Variants of a minibinder against a DUF3037 domain-containing protein

The target is a DUF3037 domain-containing protein: MSETHIHMAGHVTERHITRTGQGGDRDVFEYALLRVVPRVERGECINAGVVLYCRAQGYVGARTHLDEARLLALDPEADAAGVRAALGAIERHCAGGEQAGQAARDDAGRRFRWLIAPRSTVVQPGPVHTGLTIDPAAETDRLLDLLVR

The starting binder: SLRLRQMMKMFEDLAFLLYLLYNFGEKPFTPEDFDRPFERFVKFVKRRLNIELTEEDKKVLERVKKELQRLVPTGDFMKMKNAVIKIFEEEINQ

Computed backbone of the complex, before any changes:
Amino acid sequence: MSETHIHMAGHVTERHITRTGQGGDRDVFEYALLRVVPRVERGECINAGVVLYCRAQGYVGARTHLDEARLLALDPEADAAGVRAALGAIERHCAGGEQAGQAARDDAGRRFRWLIAPRSTVVQPGPVHTGLTIDPAAETDRLLDLLVR
Amino acid sequence: SLRLRQMMKMFEDLAFLLYLLYNFGEKPFTPEDFDRPFERFVKFVKRRLNIELTEEDKKVLERVKKELQRLVPTGDFMKMKNAVIKIFEEEINQ
């Protein structure tokens, strides 16, 4: 009876991206854009940053860039200083600095999950996307240059 | 009510922003710094939800403000978030 145990491949296979050791060691990363929504009722936004997570390397990082002219074109009364403060705080939160509180002891995954949770404040994450990289910090910079600048 | 649950989520989001600014901001954050951002956010909530605040709403929000002011120095986002949730859920369940 026990000899008839046949493992049929499932009809839905969740592919697990793993290192193969061939063609280089690439790891899965997740990222979201950071968007500034100065007037939520209008739904208009600009891209102002990237937050990126790579579990395999224990990496979480954010890079931001605020184009103030674009922000003020959407809303001449926007609080650019407040937006810059929020974006800077996100960068430092990802760094996990020794500055204060429980956030400095949080793991990279927890820090990322807090930042990509849907929000209704002036700085909001966009949808999460995935990719492969050898160097998550360089990938964060690349995505900033490509999608934000 | 649906209105109170929508407000609850928005104030959880405010708690996260305040947690970030207090713990990772460049300038020291003081209790006096709390009043203006809170008032601006209340206006934002009114516009987002297209509502006017009842006197009961104002009492709930004053409790939220005081708890966030008390808890933000702890640097503990989960405590801040849970305090917001507790206040709103108590009101919803009346």

The structures and binding effects described here may be plausible, but all are computed and none is measured.

The first mutant makes the replacement F16->M in helix 1 of the starting binder, and the predicted call is that binding is up. Methionine lies against target W114, L115 and R119, just as phenylalanine does. Elsewhere, binder L20 gains contact with target W114 and binder F44 with target V122, while binder R47 comes near the similarly charged target R39. Binder K9 moves away from the positive target R119 and loses its hydrogen bond to the target P118 backbone, and binder D13 loses its salt bridge to R119. The flexible side chain may let the helices settle differently, though such mixed changes point to no single cause. This mutant becomes the parent, the best design so far and the one to which new replacements are applied.

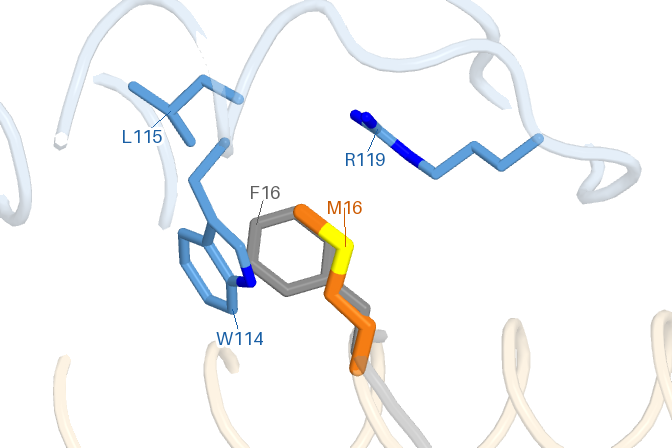
Binder F16->M, with the old side chain in gray, the new one in orange, and target W114, L115 and R119 in blue. Here and below, any dashes link polar atoms that lie close in one sampled model; the text goes by what most predictions agree on, which may be fewer bonds.

R40->N, in helix 2, leaves the design about as good a binder as the parent in the prediction. The arginine rests against target D79 and forms a salt bridge with it, whereas asparagine offers D79 a hydrogen bond. A neutral polar contact appears to be enough here. The parent is kept.

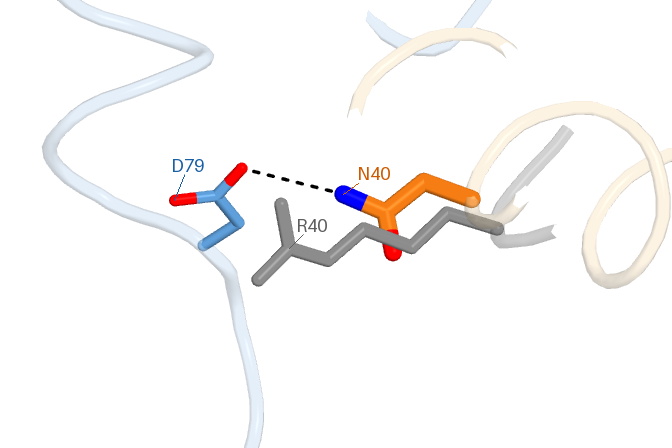
Binder R40->N with target D79.

E26->D, in the loop after helix 1, has essentially no effect on predicted binding. Glutamate only grazes target R92, and the shorter aspartate sits against it more fully. The negative charge beside the arginine is preserved, which may be why so little changes. The parent retains E26.

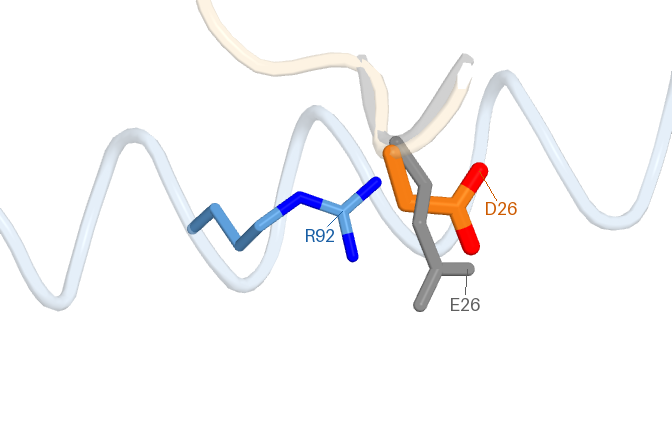
Binder E26->D with target R92.

It seems from the modelling that Y19->L, placed in helix 1 of the parent, is very unfavorable to binding. Tyrosine lies against target W114, but leucine finds no lasting contact with the target. A new hydrogen bond between binder D13 and target S120 does not make up the loss. Leucine is hydrophobic, but probably lacks the reach and flat aromatic surface that suit the tryptophan. Y19 stays.

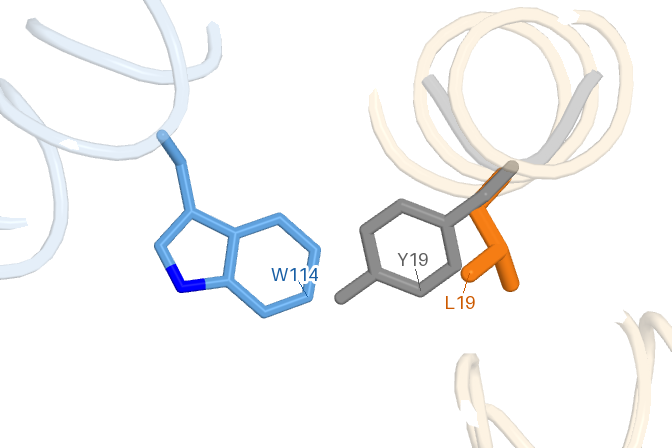
Binder Y19->L with target W114.

The model says F24->M, at the end of helix 1, greatly weakens the interface with the target. In the parent, the ring nestles against target A89, R92 and H93, and the residue's backbone hydrogen-bonds to R92. The mutant cannot be placed reliably on the target, so its contacts are unknown. In this parent, a flexible chain may be a poor substitute for a rigid ring against the target helix. The replacement is dropped.

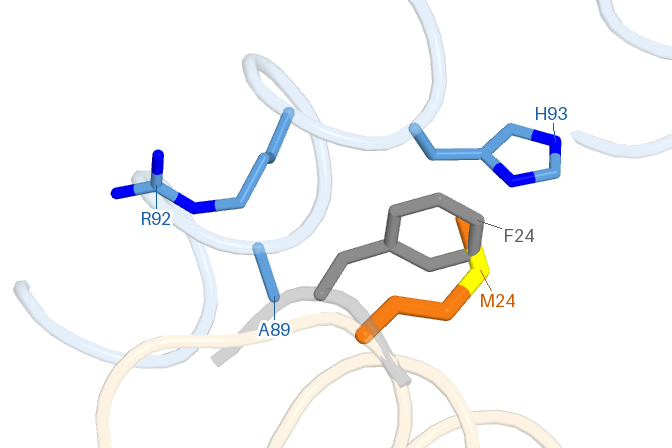
Binder F24->M with target A89, R92 and H93.

Carrying R40->Y, the binder is expected to attach to the target less firmly. The packing and salt bridge with target D79 disappear, and tyrosine merely brushes target E77. Since neutral asparagine is tolerated, the lost charge is unlikely to be the whole explanation. More probably, the bulky ring fits poorly and leaves nothing in place of the D79 contact. The parent is unchanged.

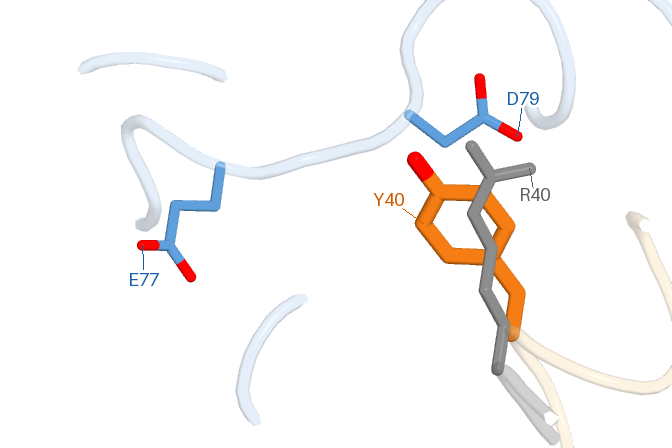
Binder R40->Y with target E77 and D79.

For F24->S, the computed call is that binding is sharply down. As with methionine, no dependable arrangement of the complex emerges. Serine is small and polar, and presumably cannot cover the surface that phenylalanine occupies on target A89, R92 and H93. The parent keeps F24.

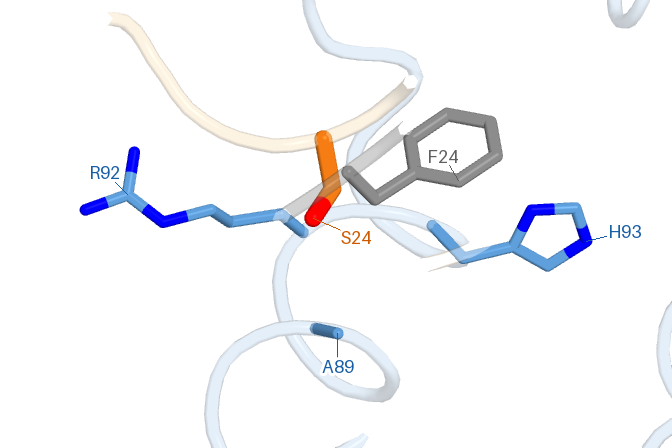
Binder F24->S with target A89, R92 and H93.

R47->Y, in helix 2, leaves the design a much weaker predicted binder. Arginine lies along target E41, although it is also close to the positive target R39. Tyrosine removes that pairing of like charges but hardly reaches E41. Binder F44 also loses contact with target V122, while binder E26 gains a salt bridge to target R92. A long, positive side chain beside the acidic E41 may be worth more than any repulsion from R39 costs. R47 is retained.

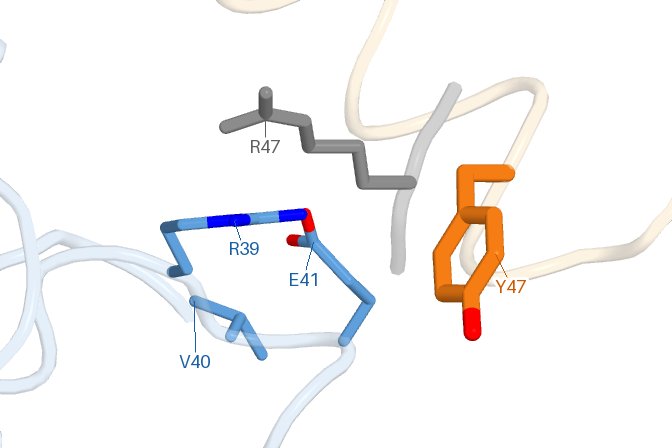
Binder R47->Y with target R39, V40 and E41.

R40->V has little or no effect on computed binding. Valine cannot form the salt bridge to target D79 and only skims that residue, but binder R36, a helical turn away, now pairs with D79. That compensation could explain why valine is tolerated where tyrosine is not: with either valine or asparagine at binder position 40, D79 still has a polar partner. The parent stays as it is.

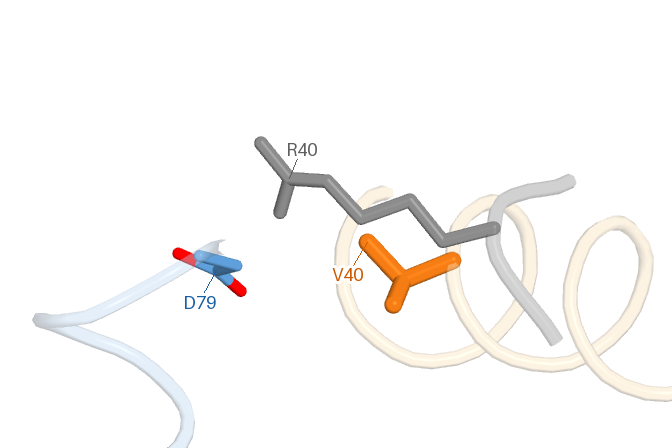
Binder R40->V with target D79.

In the parent, E26->Y appears strongly unfavorable to predicted binding. Glutamate has only a marginal contact with target R92, yet the mutant yields no trustworthy bound structure, so the contacts do not explain the size of the loss. Given that aspartate is tolerated, this loop position may suit an acidic side chain better than a large aromatic one. The replacement is not kept.

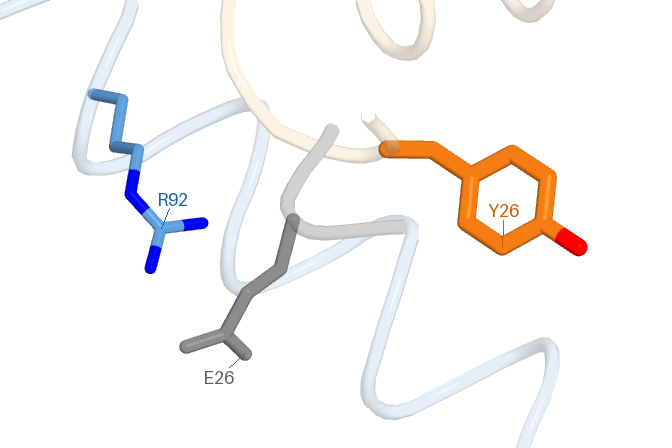
Binder E26->Y with target R92.

According to the model, F41->Q in helix 2 strengthens the interface with the target. Phenylalanine makes only glancing contact with target S120 and T121, whereas glutamine hydrogen-bonds to the S120 backbone. Binder R36 gains a salt bridge to target D79 as binder R40 stops packing against it, and binder F44 shifts from target S120 to P38. An amide probably suits the exposed backbone of this target loop better than a ring that offers it no such bond. This mutant becomes the parent, carrying M16 and Q41.

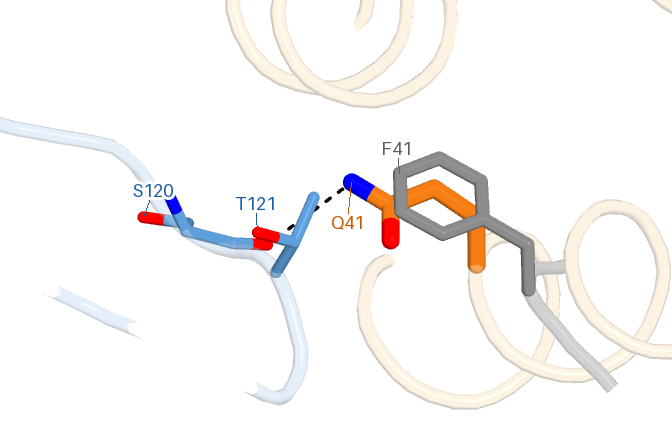
Binder F41->Q with target S120 and T121.

With F24->L, the binder is predicted to attach far less firmly. The parent's ring still covers target A89, R92 and H93, while the mutant's position on the target is too uncertain to interpret. Taken with the methionine mutant, this suggests that hydrophobic character alone is not enough at this position. F24 stays.

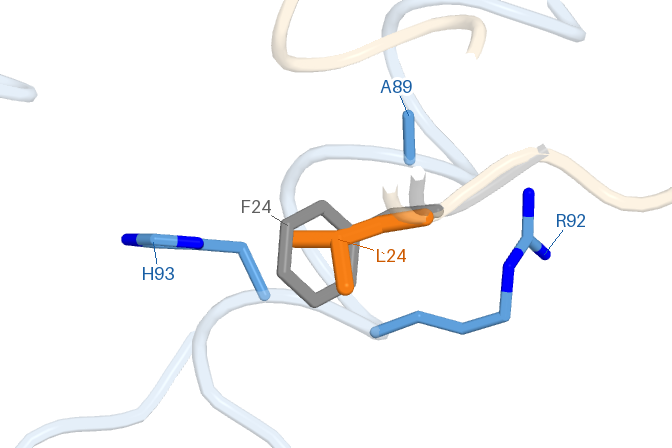
Binder F24->L with target A89, R92 and H93.

The next mutant combines M16->F in helix 1 with Q69->R in helix 3, and the predicted call is that binding is up. The restored phenylalanine meets the same target residues as methionine, W114, L115 and R119, and binder position 69 has no persistent target contact before or after. Binder D13 gains a salt bridge to target R119 and a hydrogen bond to target S120, and binder Y19 reaches target H93. Binder L20 loses contact with target W114, and binder Q41 loses its bond to the target S120 backbone.

Neither replacement can be credited alone. Methionine is favored at position 16 in the starting binder, so that preference may depend on the surrounding sequence, or R69 may help indirectly. Both replacements are carried forward, giving a parent with F16, Q41 and R69.

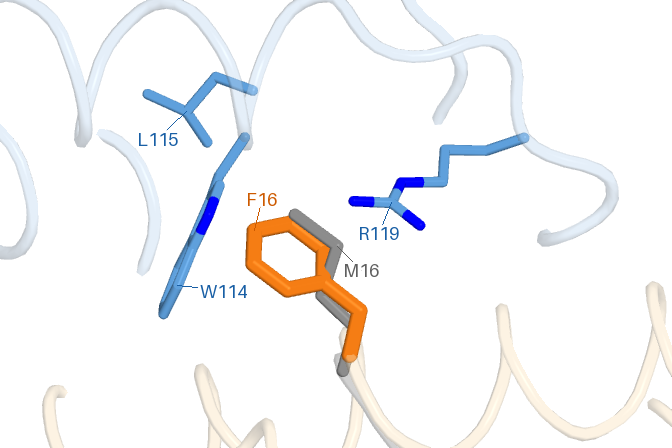
Binder M16->F with target W114, L115 and R119.

G25->D, in the loop just past helix 1, leaves the design a weaker binder in the prediction. Glycine lightly touches target A89 and R92, and aspartate adds only a faint contact with target A85, forming no salt bridge to R92. These contacts say little about the loss. The turn may need glycine's backbone freedom, or a charge may sit poorly beside the alanines. The parent keeps G25.

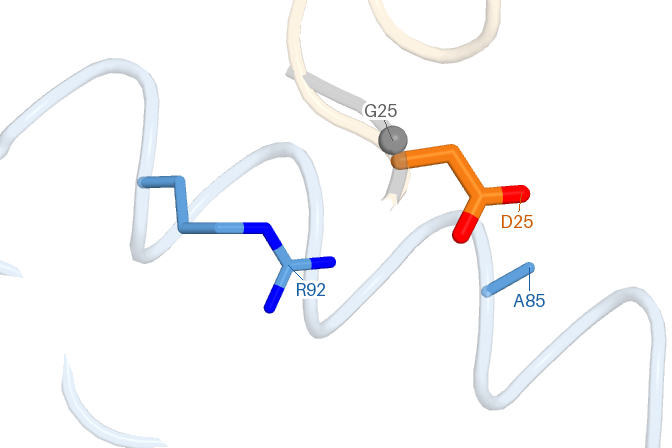
Binder G25->D with target A85 and R92.

F24->T has no appreciable effect on modelled binding. Threonine keeps the backbone hydrogen bond to target R92, adds another hydrogen bond to it, and still lies against R92 and H93, though no longer against target A89 and A103. Binder L17 moves from target T121 to A86, binder R40 meets target G82, and binder Q41 regains its bond to the target S120 backbone. Binder D13 loses a hydrogen bond to S120, and binder Y19 loses contact with target H93.

Threonine's combination of a hydroxyl and a methyl group may supply bonding and packing that serine, methionine and leucine cannot match. Those replacements are made in earlier parents, however, so this parent could also simply be more tolerant. It remains the parent, with F24.

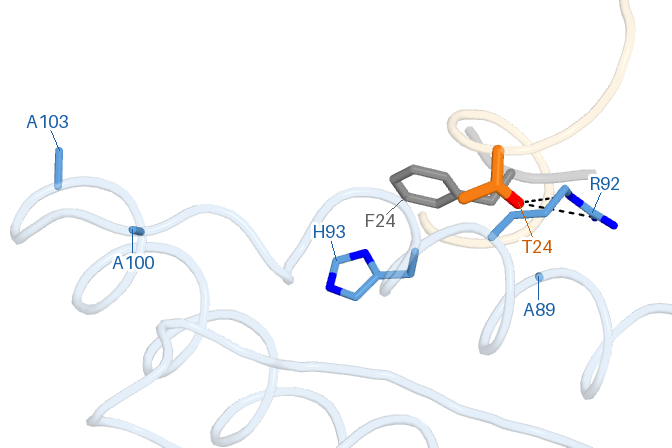
Binder F24->T with target A89, R92, H93, A100 and A103.

It seems that L14->V, placed in helix 1 of the parent, is inconsequential for predicted binding. Leucine scarcely reaches target T121, and valine makes fuller contact with it. The position probably lies at the edge of the interface, where a little extra packing counts for little. The replacement is not carried forward.

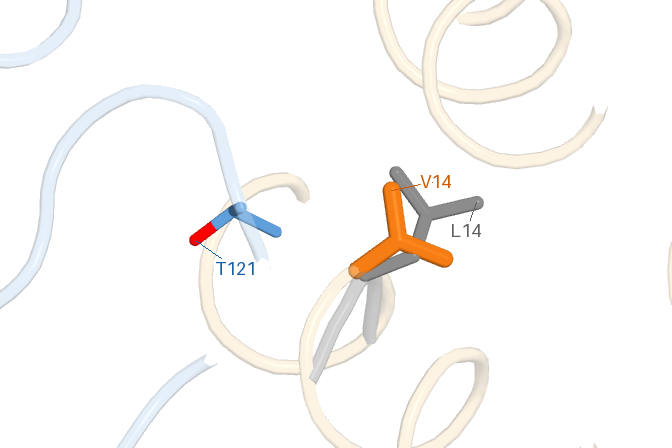
Binder L14->V with target T121.

The model says L14->F in helix 1, together with R48->K in helix 2, leaves the interface about as strong as before. Phenylalanine, like leucine, only grazes target T121. Lysine rests against target V40 as arginine does, plausibly because both have a long hydrocarbon stem. Binder R40 shifts its packing from target V122 to D79, and binder L17 loses target T121. At target S120, binder Q41 gains a backbone hydrogen bond and binder F44 gains contact, while binder D13 loses a hydrogen bond. The replacements may each be neutral or may offset one another, and neither is kept.

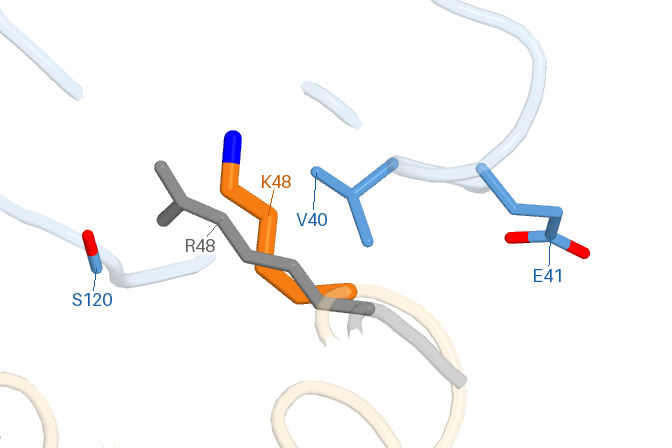
Binder R48->K with target V40, E41 and S120.

The best design overall is the parent produced by M16->F and Q69->R. It differs from the starting binder only by F41->Q and Q69->R, is predicted to bind far better, and has a confidently modelled interface.

Its sequence is: SLRLRQMMKMFEDLAFLLYLLYNFGEKPFTPEDFDRPFERQVKFVKRRLNIELTEEDKKVLERVKKELRRLVPTGDFMKMKNAVIKIFEEEINQ

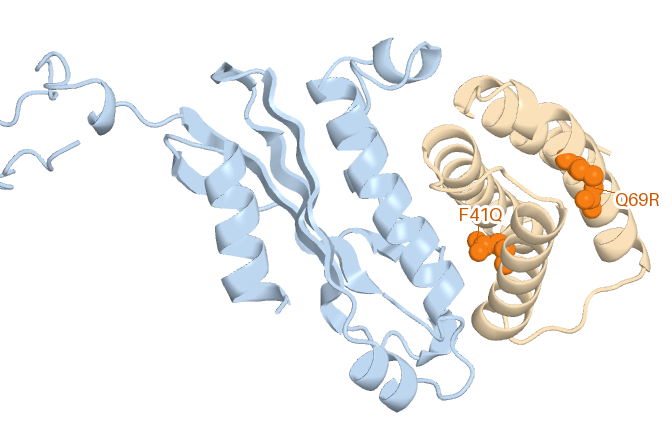
The whole final complex, with the target in pale blue, the binder in pale orange, and the side chains from F41->Q and Q69->R as orange spheres.

Against this target, the predictions favor a binder whose helix 1 lays aromatic and other hydrophobic side chains on the target's helices. Binder F16 covers target W114, L115 and R119, where methionine also serves. Binder Y19 and F77 join it around W114, and binder L20 and L21 meet target H93 and A85, respectively. Binder position 24 favors phenylalanine against target A89, R92 and H93, with threonine a comparable option in the best design.

Along the target's loops, the predictions favor polar partners as well as packing. Binder D13 pairs with target R119 and S120, binder K9 bonds to the target P118 backbone, and glutamine is preferred to phenylalanine at binder position 41, beside S120. Binder F44 supplies a hydrophobic surface for target P38, V40, T121 and V122, and binder R47 supplies a long, basic side chain beside target E41. Target D79 appears to want a polar partner, from either position 36 or position 40 of the binder. Binder positions 14 and 48 tolerate the replacements tried.

In the binder, the predictions argue against leucine at position 19, against methionine, leucine or serine at 24, against aspartate in place of G25, and against tyrosine in place of the charged residues at 26, 40 and 47.